Biochemist: How does a binder hold on to a surface where acidic and basic side chains lie among small hydrophobic patches? That is the problem at this site on a bacterial dinitrogenase iron-molybdenum cofactor biosynthesis protein.

The target sequence is: MKIAIPVVEDMLAPRFGHCTSFAFFDVDAEKKEVLARQDMPAPPHRPDYFPNWLAECGIRLVIASGMGKRALALLRQKQIAAIVGAEIGVPEHLVGAYLNGQVESGENLCDGCYTVKIKLPAKPQA

The starting nanobody is: DVQLQESGGGLVQAGGSLRLSCAASGSLVSMIVVGWWRQAPGKEREFVARILNGGDIRLADSVKGRFTISIDSAENTLALQMNRLKPEDTAVYYCFAFRRRLYWGQGTQVTVSS

Modelled complex:
């Protein structure tokens, strides 16, 4: 399956619709393996087009920090799961945490949003 | 499991150059992502450079034109060439690699004096 992470400055974007690109991870969820990563420029359309575009790209899961209720509803209509309220972090760490079952609901940092929190180990460590 | 070990850190004067190396126990060219992050004391970690599997290179804006990232496939090492160093480049530099999970090195200190 494919996972999308909205990105700004190579980190998880604070808001789903305010990103410069998406990191797409192709994963085998049963084997808990990442098969590939592809970086995609965010389309030039308004952010409310992102759920349809992500569906066309074959995305099945979005991991985000902030996300509005409209975006969540549109993702749900496209049968795309969403994890929201993730702490700002390295996209690879977020995908790894998801695959290892280290994801819990947390606080969504967007107006009118739901909360999700990923418990991540400290990084980088010395 | 992949083991990563950085080397080449040290003290250098502003305007100088330094080459970091990261030795890996597993094939670097087979990784989905390899790269470098850095962390200065009391600051958030900061992306420096990465290579995606397929050769797509990205550098942070703050280091573009000064830093170069490469893989030596014969030696199986990841290199970071750092030129025209500034005091704000002072940090612990971490090698990272990602395939099934994220692997980090122990870090190497780079100190740039004015």
């Amino acid at each position: 399956m494919k996972i999308a992470i909205p990105v700004v400055e190579d980190m998880l974007a604070p808001r789903f619709g305010h990103c410069t690109s998406f990191a797409f991870f192709d994963v085998d969820a049963e084997k808990k393996e990442v098969l590939a990563r592809q970086d995609m420029p965010a389309p030039p359309h308004r952010p409310d087009y992102f759920p349809n575009w992500l569906a066309e790209c074959g995305i099945r899961l979005v991991i985000a920090s902030g996300m509005g209720k409209r975006a969540l509803a549109l993702l749900r209509q496209k049968q795309i799961a969403a994890i929201v309220g993730a702490e700002i972090g390295v996209p690879e760490h977020l995908v790894g945490a998801y695959l290892n079952g280290q994801v819990e609901s947390g606080e969504n940092l967007c107006d009118g949003c739901y909360t999700v929190k990923i418990k991540l180990p400290a990084k980088p460590q010395a | 499991d992949v083991q990563l070990q950085e080397s080449g850190g040290g003290l250098v004067q502003a305007g100088g150059s330094l080459r970091l190396s990261c030795a890996a126990s597993g094939s670097l060219v087979s990784m989905i992502v390899v790269g470098w992050w850095r962390q200065a004391p009391g600051k958030e970690r900061e992306f420096v450079a990465r290579i995606l599997n397929g050769g797509d290179i990205r550098l942070a804006d703050s280091v573009k034109g000064r830093f170069t990232i490469s893989i030596d496939s014969a030696e199986n090492t990841l290199a970071l060439q750092m030129n025209r160093l500034k005091p704000e480049d002072t940090a612990v530099y971490y090698c990272f690699a990602f395939r099934r999970r994220l692997y980090w090195g122990q870090g190497t200190q780079v100190t740039v004096s004015s």

Structural biologist: It has to cover those patches while giving the nearby charges either partners or access to water. Every structure and outcome here comes from computation, and none is measured. Numbering is sequential along each chain and follows no antibody scheme.

Biochemist: What does R50->Y do, in the binder's CDR2?

Structural biologist: Predicted affinity decreases sharply. Binder R50 forms a salt bridge with target D39, although it also lies near the positive target R37. Tyrosine removes both attraction and repulsion, and the mutant cannot be placed reliably, suggesting that the attraction matters more.

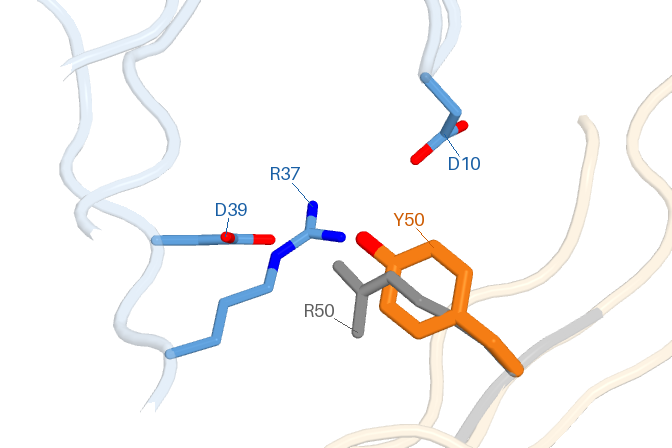
R50->Y overlaid on the earlier pose, with the old side chain gray, the new one orange and target D10, R37 and D39 blue. Throughout, dashed lines are the polar contacts of just the one model drawn; the description keeps to bonds found in a majority of the models.

Biochemist: And R50->Q?

Structural biologist: This mutant is also predicted to bind far more weakly. Glutamine can form hydrogen bonds, but it is shorter and neutral, so it probably cannot replace the charge pair with target D39. Its binding position is uncertain.

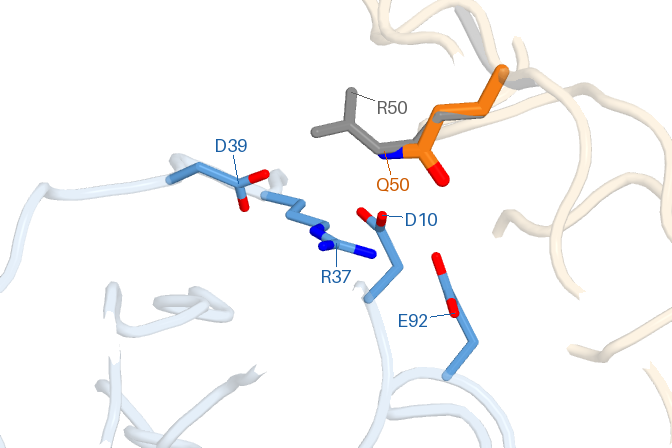
R50->Q overlaid on the earlier pose, with target D10, R37, D39 and E92.

Biochemist: What about L102->H in CDR3?

Structural biologist: Predicted binding is reduced. Binder L102 rests against target H93, and a more polar, rigid ring may fit there less well. The mutant gives no dependable arrangement in which to check that.

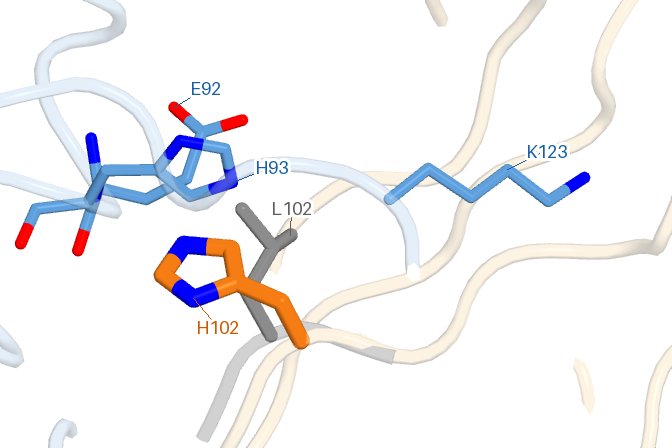
L102->H with target E92, H93 and K123.

Biochemist: How does F98->V fare, in the same loop?

Structural biologist: Predicted affinity falls steeply. Binder F98 lies against target V34 and E92. Valine is probably too short to span them, and the complex becomes poorly defined.

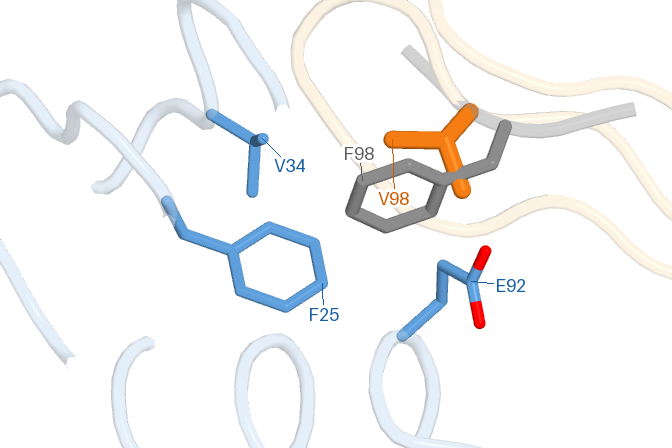
F98->V with target F25, V34 and E92.

Biochemist: And F98->Y?

Structural biologist: Predicted binding is greatly reduced, with no clear docking position. The ring survives, so the added hydroxyl may lack room or a polar partner near target V34 and E92.

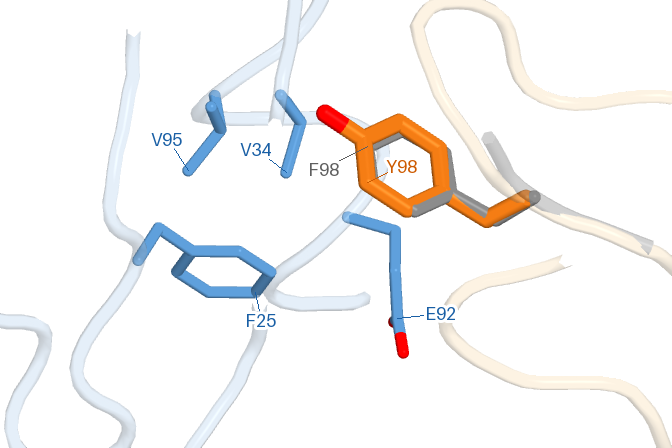
F98->Y overlaid on the earlier pose, with target F25, V34, E92 and V95.

Biochemist: What does F98->I give?

Structural biologist: A large decrease in predicted affinity, and an unresolved placement. Isoleucine is hydrophobic, but its branched shape seems a poor substitute for a flat ring.

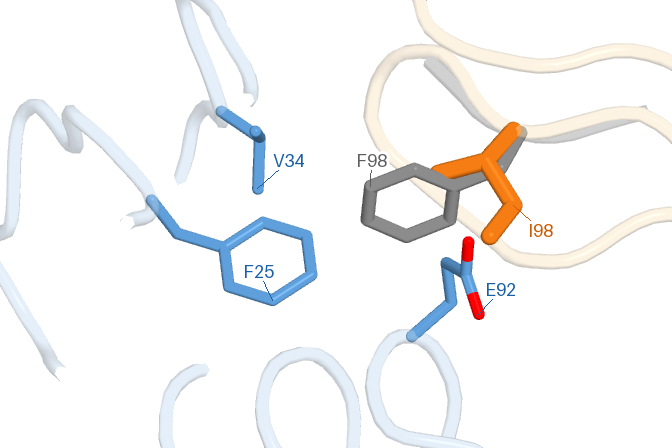
F98->I overlaid on the earlier pose, with target F25, V34 and E92.

Biochemist: What happens with R100->D in CDR3?

Structural biologist: The mutant is predicted to bind much more weakly. Binder R100 leans on target E33 and pairs with its charge. Aspartate would turn that attraction into repulsion, which may be why the nanobody finds no convincing position.

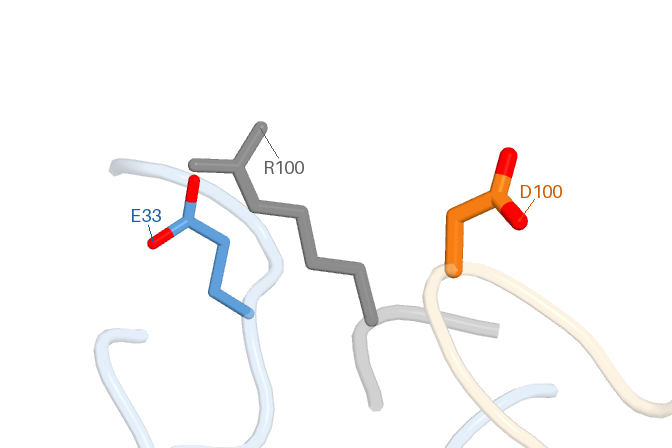
R100->D with target E33.

Biochemist: And R58->K in CDR2?

Structural biologist: Predicted affinity increases, and this mutant becomes the running best. Binder R58 presses against target D10 and forms a salt bridge, whereas lysine keeps the charge but only grazes D10 in this model. The contacts do not explain the gain.

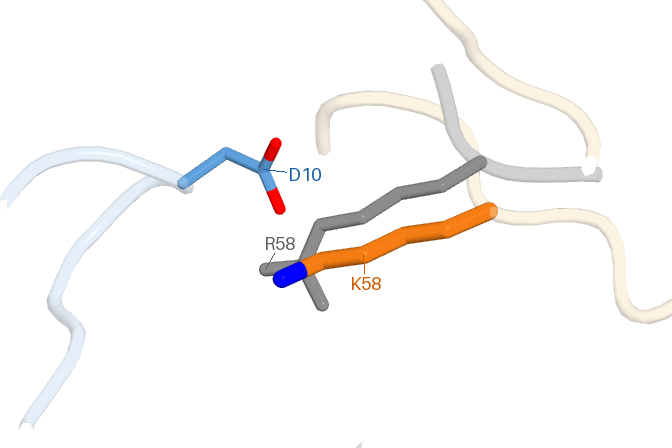
R58->K with target D10.

Biochemist: With K58 carried forward, what does V33->A do in CDR1?

Structural biologist: Predicted binding is reduced. Binder V33 sits against target E92, which alanine hardly reaches. Binder L102 gains contact with target V90, but that apparently does not compensate.

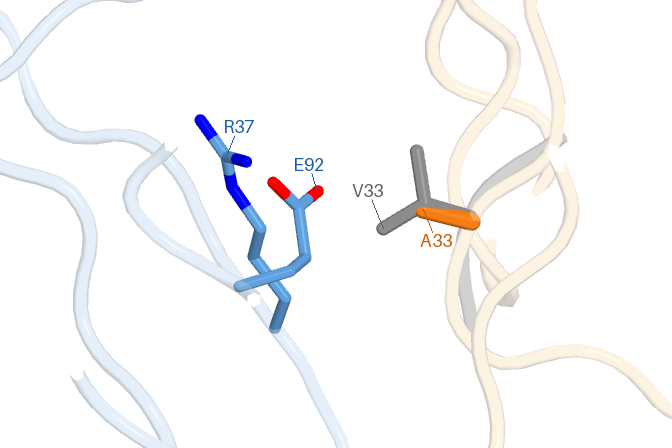
V33->A with target R37 and E92.

Biochemist: What about G55->D in CDR2?

Structural biologist: Predicted affinity decreases. Neither residue touches the target consistently, though the binder's framework Y94 loses contact with target P124. Glycine may allow a loop shape that aspartate disfavors, but the contacts give no direct explanation.

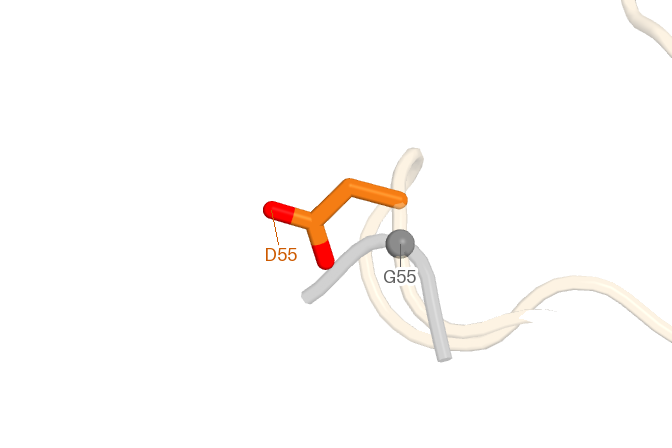
G55->D, with no target residue near enough to draw.

Biochemist: How does R100->Y fare?

Structural biologist: It is predicted to bind more weakly. Tyrosine still lies against target E33, but the salt bridge is gone. Touching that carboxylate seems to be worth less than pairing with it.

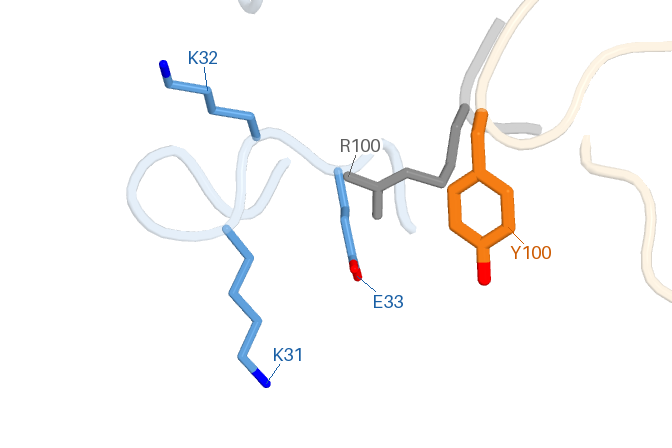
R100->Y with target K31, K32 and E33.

Biochemist: And V33->I?

Structural biologist: Predicted affinity drops greatly, and the binding geometry becomes uncertain. Valine already reaches target E92, so an extra carbon may crowd that spot.

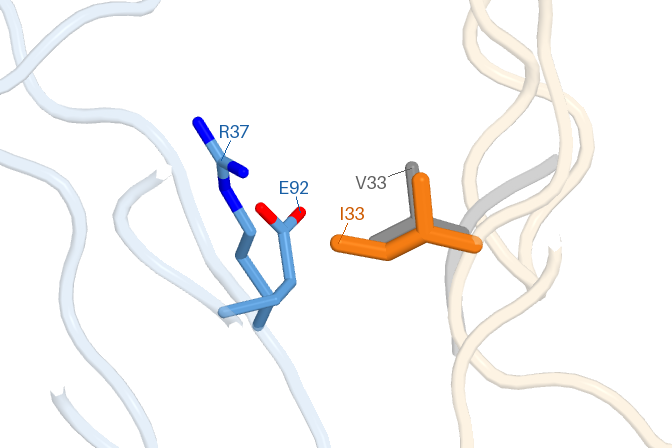
V33->I with target R37 and E92.

Biochemist: What does F98->W do?

Structural biologist: Predicted binding is severely reduced. The larger ring system may not fit where phenylalanine meets target V34 and E92, although no trustworthy complex emerges to show it.

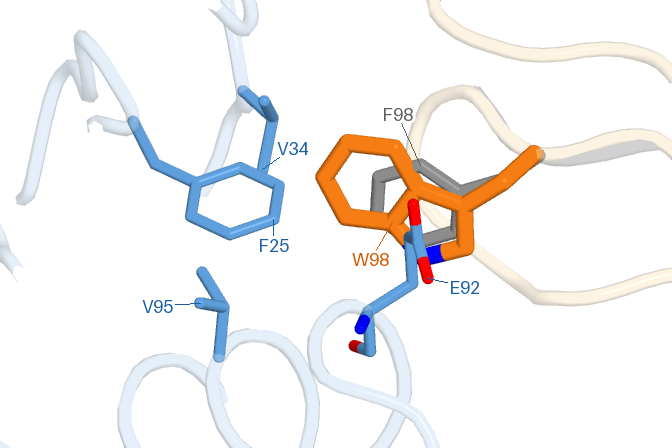
F98->W overlaid on the earlier pose, with target F25, V34, E92 and V95.

Biochemist: And V33->T?

Structural biologist: This mutant is predicted to bind more tightly and becomes the running best. Threonine keeps the contact with target E92 and adds a hydrogen bond to it, while binder L102 picks up target V90. The alanine mutant gains that V90 contact too, so the likelier cause is a hydroxyl offered to the carboxylate on a side chain of about valine's size.

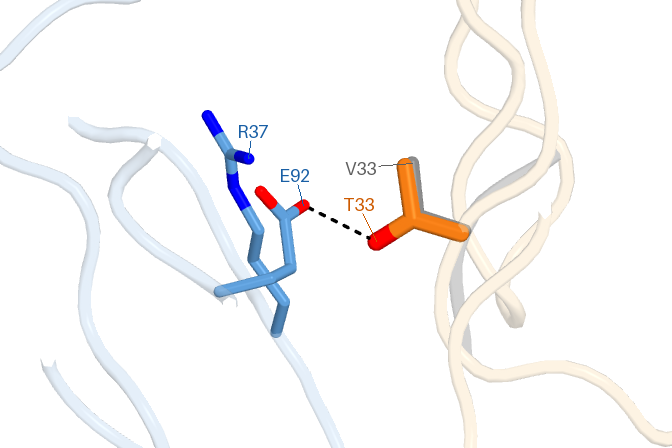
V33->T with target R37 and E92.

Biochemist: With T33 and K58 in place, what about R101->N in CDR3?

Structural biologist: Predicted binding is improved, making this the running best. Binder R101 has no consistent partner, whereas asparagine hydrogen-bonds to target N100, a natural match between two amides. Binder R100 also gains contact with target K32, binder L102 with target H93, and binder W104 with target V90. The benefit may therefore come partly from the whole loop settling better.

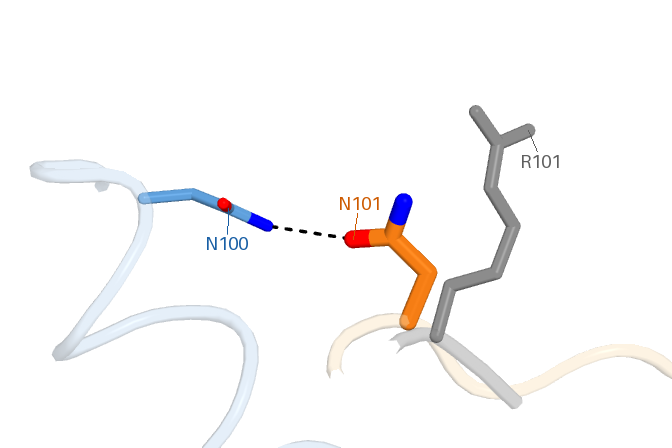
R101->N with target N100.

Biochemist: Keeping N101 as well, what does F98->L give?

Structural biologist: A steep decrease in predicted affinity, with no reliable placement. Leucine is nonpolar, but presumably cannot reproduce the ring's fit against target V34 and E92.

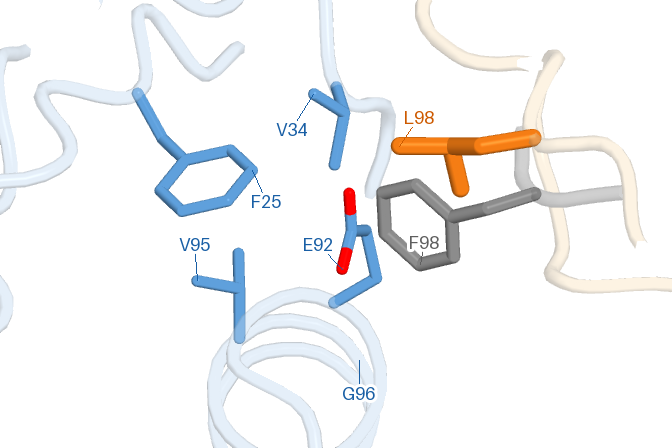
F98->L with target F25, V34, E92, V95 and G96.

Biochemist: And F98->R?

Structural biologist: It is predicted to bind far more weakly. Arginine could in principle pair with target E92, but no well-defined complex supports that. Putting a charge beside the nonpolar target V34 is probably costly.

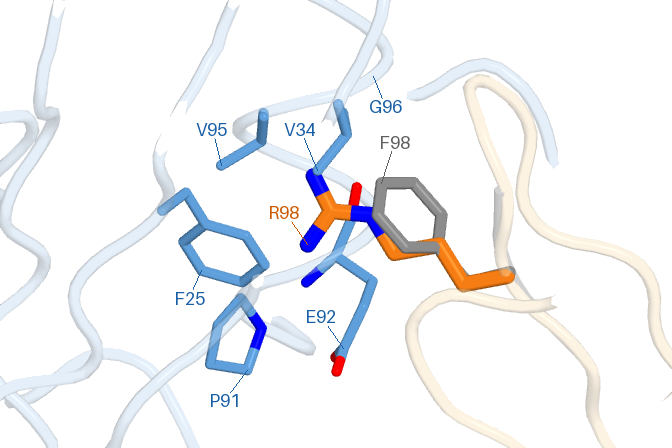
F98->R overlaid on the earlier pose, with target residues including F25, V34, E92 and V95.

Biochemist: What happens with R100->L?

Structural biologist: Predicted binding is essentially unchanged, so the running best keeps arginine. In that design, binder R100 rests against target K32 and shows no salt bridge to target E33. Leucine contacts target L99 instead. Binder N53 gains a hydrogen bond to the backbone of target L35, while binder W104 loses target V90, and these changes may cancel out.

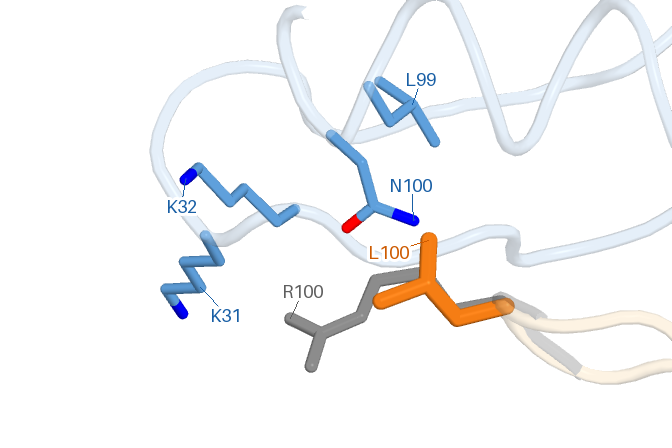
R100->L with target K31, K32, L99 and N100.

Biochemist: Which design is best overall?

Structural biologist: The one carrying V33->T, R58->K and R101->N. It is predicted to bind much more tightly than the starting nanobody, and its interface is modelled with confidence.

Its sequence is: DVQLQESGGGLVQAGGSLRLSCAASGSLVSMITVGWWRQAPGKEREFVARILNGGDIKLADSVKGRFTISIDSAENTLALQMNRLKPEDTAVYYCFAFRRNLYWGQGTQVTVSS

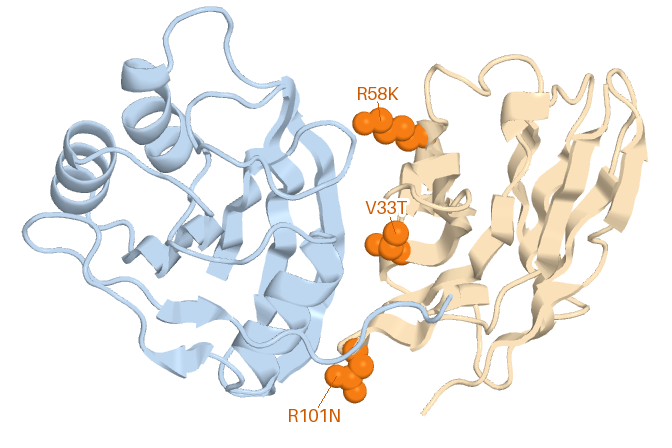
The final complex, with the target pale blue, the binder pale orange and the side chains from V33->T, R58->K and R101->N as orange spheres.

Biochemist: So what does this target want from a binder?

Structural biologist: The predictions favor phenylalanine at binder position 98, against target V34 and E92, and arginine at binder position 50, paired with target D39. They also favor compact hydrogen-bonding residues: binder T33 for target E92, and binder N101 for target N100. Lysine is preferred to arginine at binder position 58, and in the final model it does form a salt bridge with target D10.

Nonpolar side chains supply further contact. Binder L102 covers target V90, E92 and H93, and is favored over histidine. Binder I32 lies along the target strand from V34 to R37, while the binder's framework W37, F47, Y94 and W104 together meet target residues including D10, V90 and P124. The preferences at I32 and these framework positions are untested.

On the binder, the predictions argue against replacing F98, even with another aromatic, and against neutralizing R50, putting alanine or isoleucine at 33, or introducing aspartate at 55 or 100. Position 100 may depend on its surroundings: tyrosine reduces predicted binding while arginine pairs with target E33, yet leucine is tolerated in a design without that pair.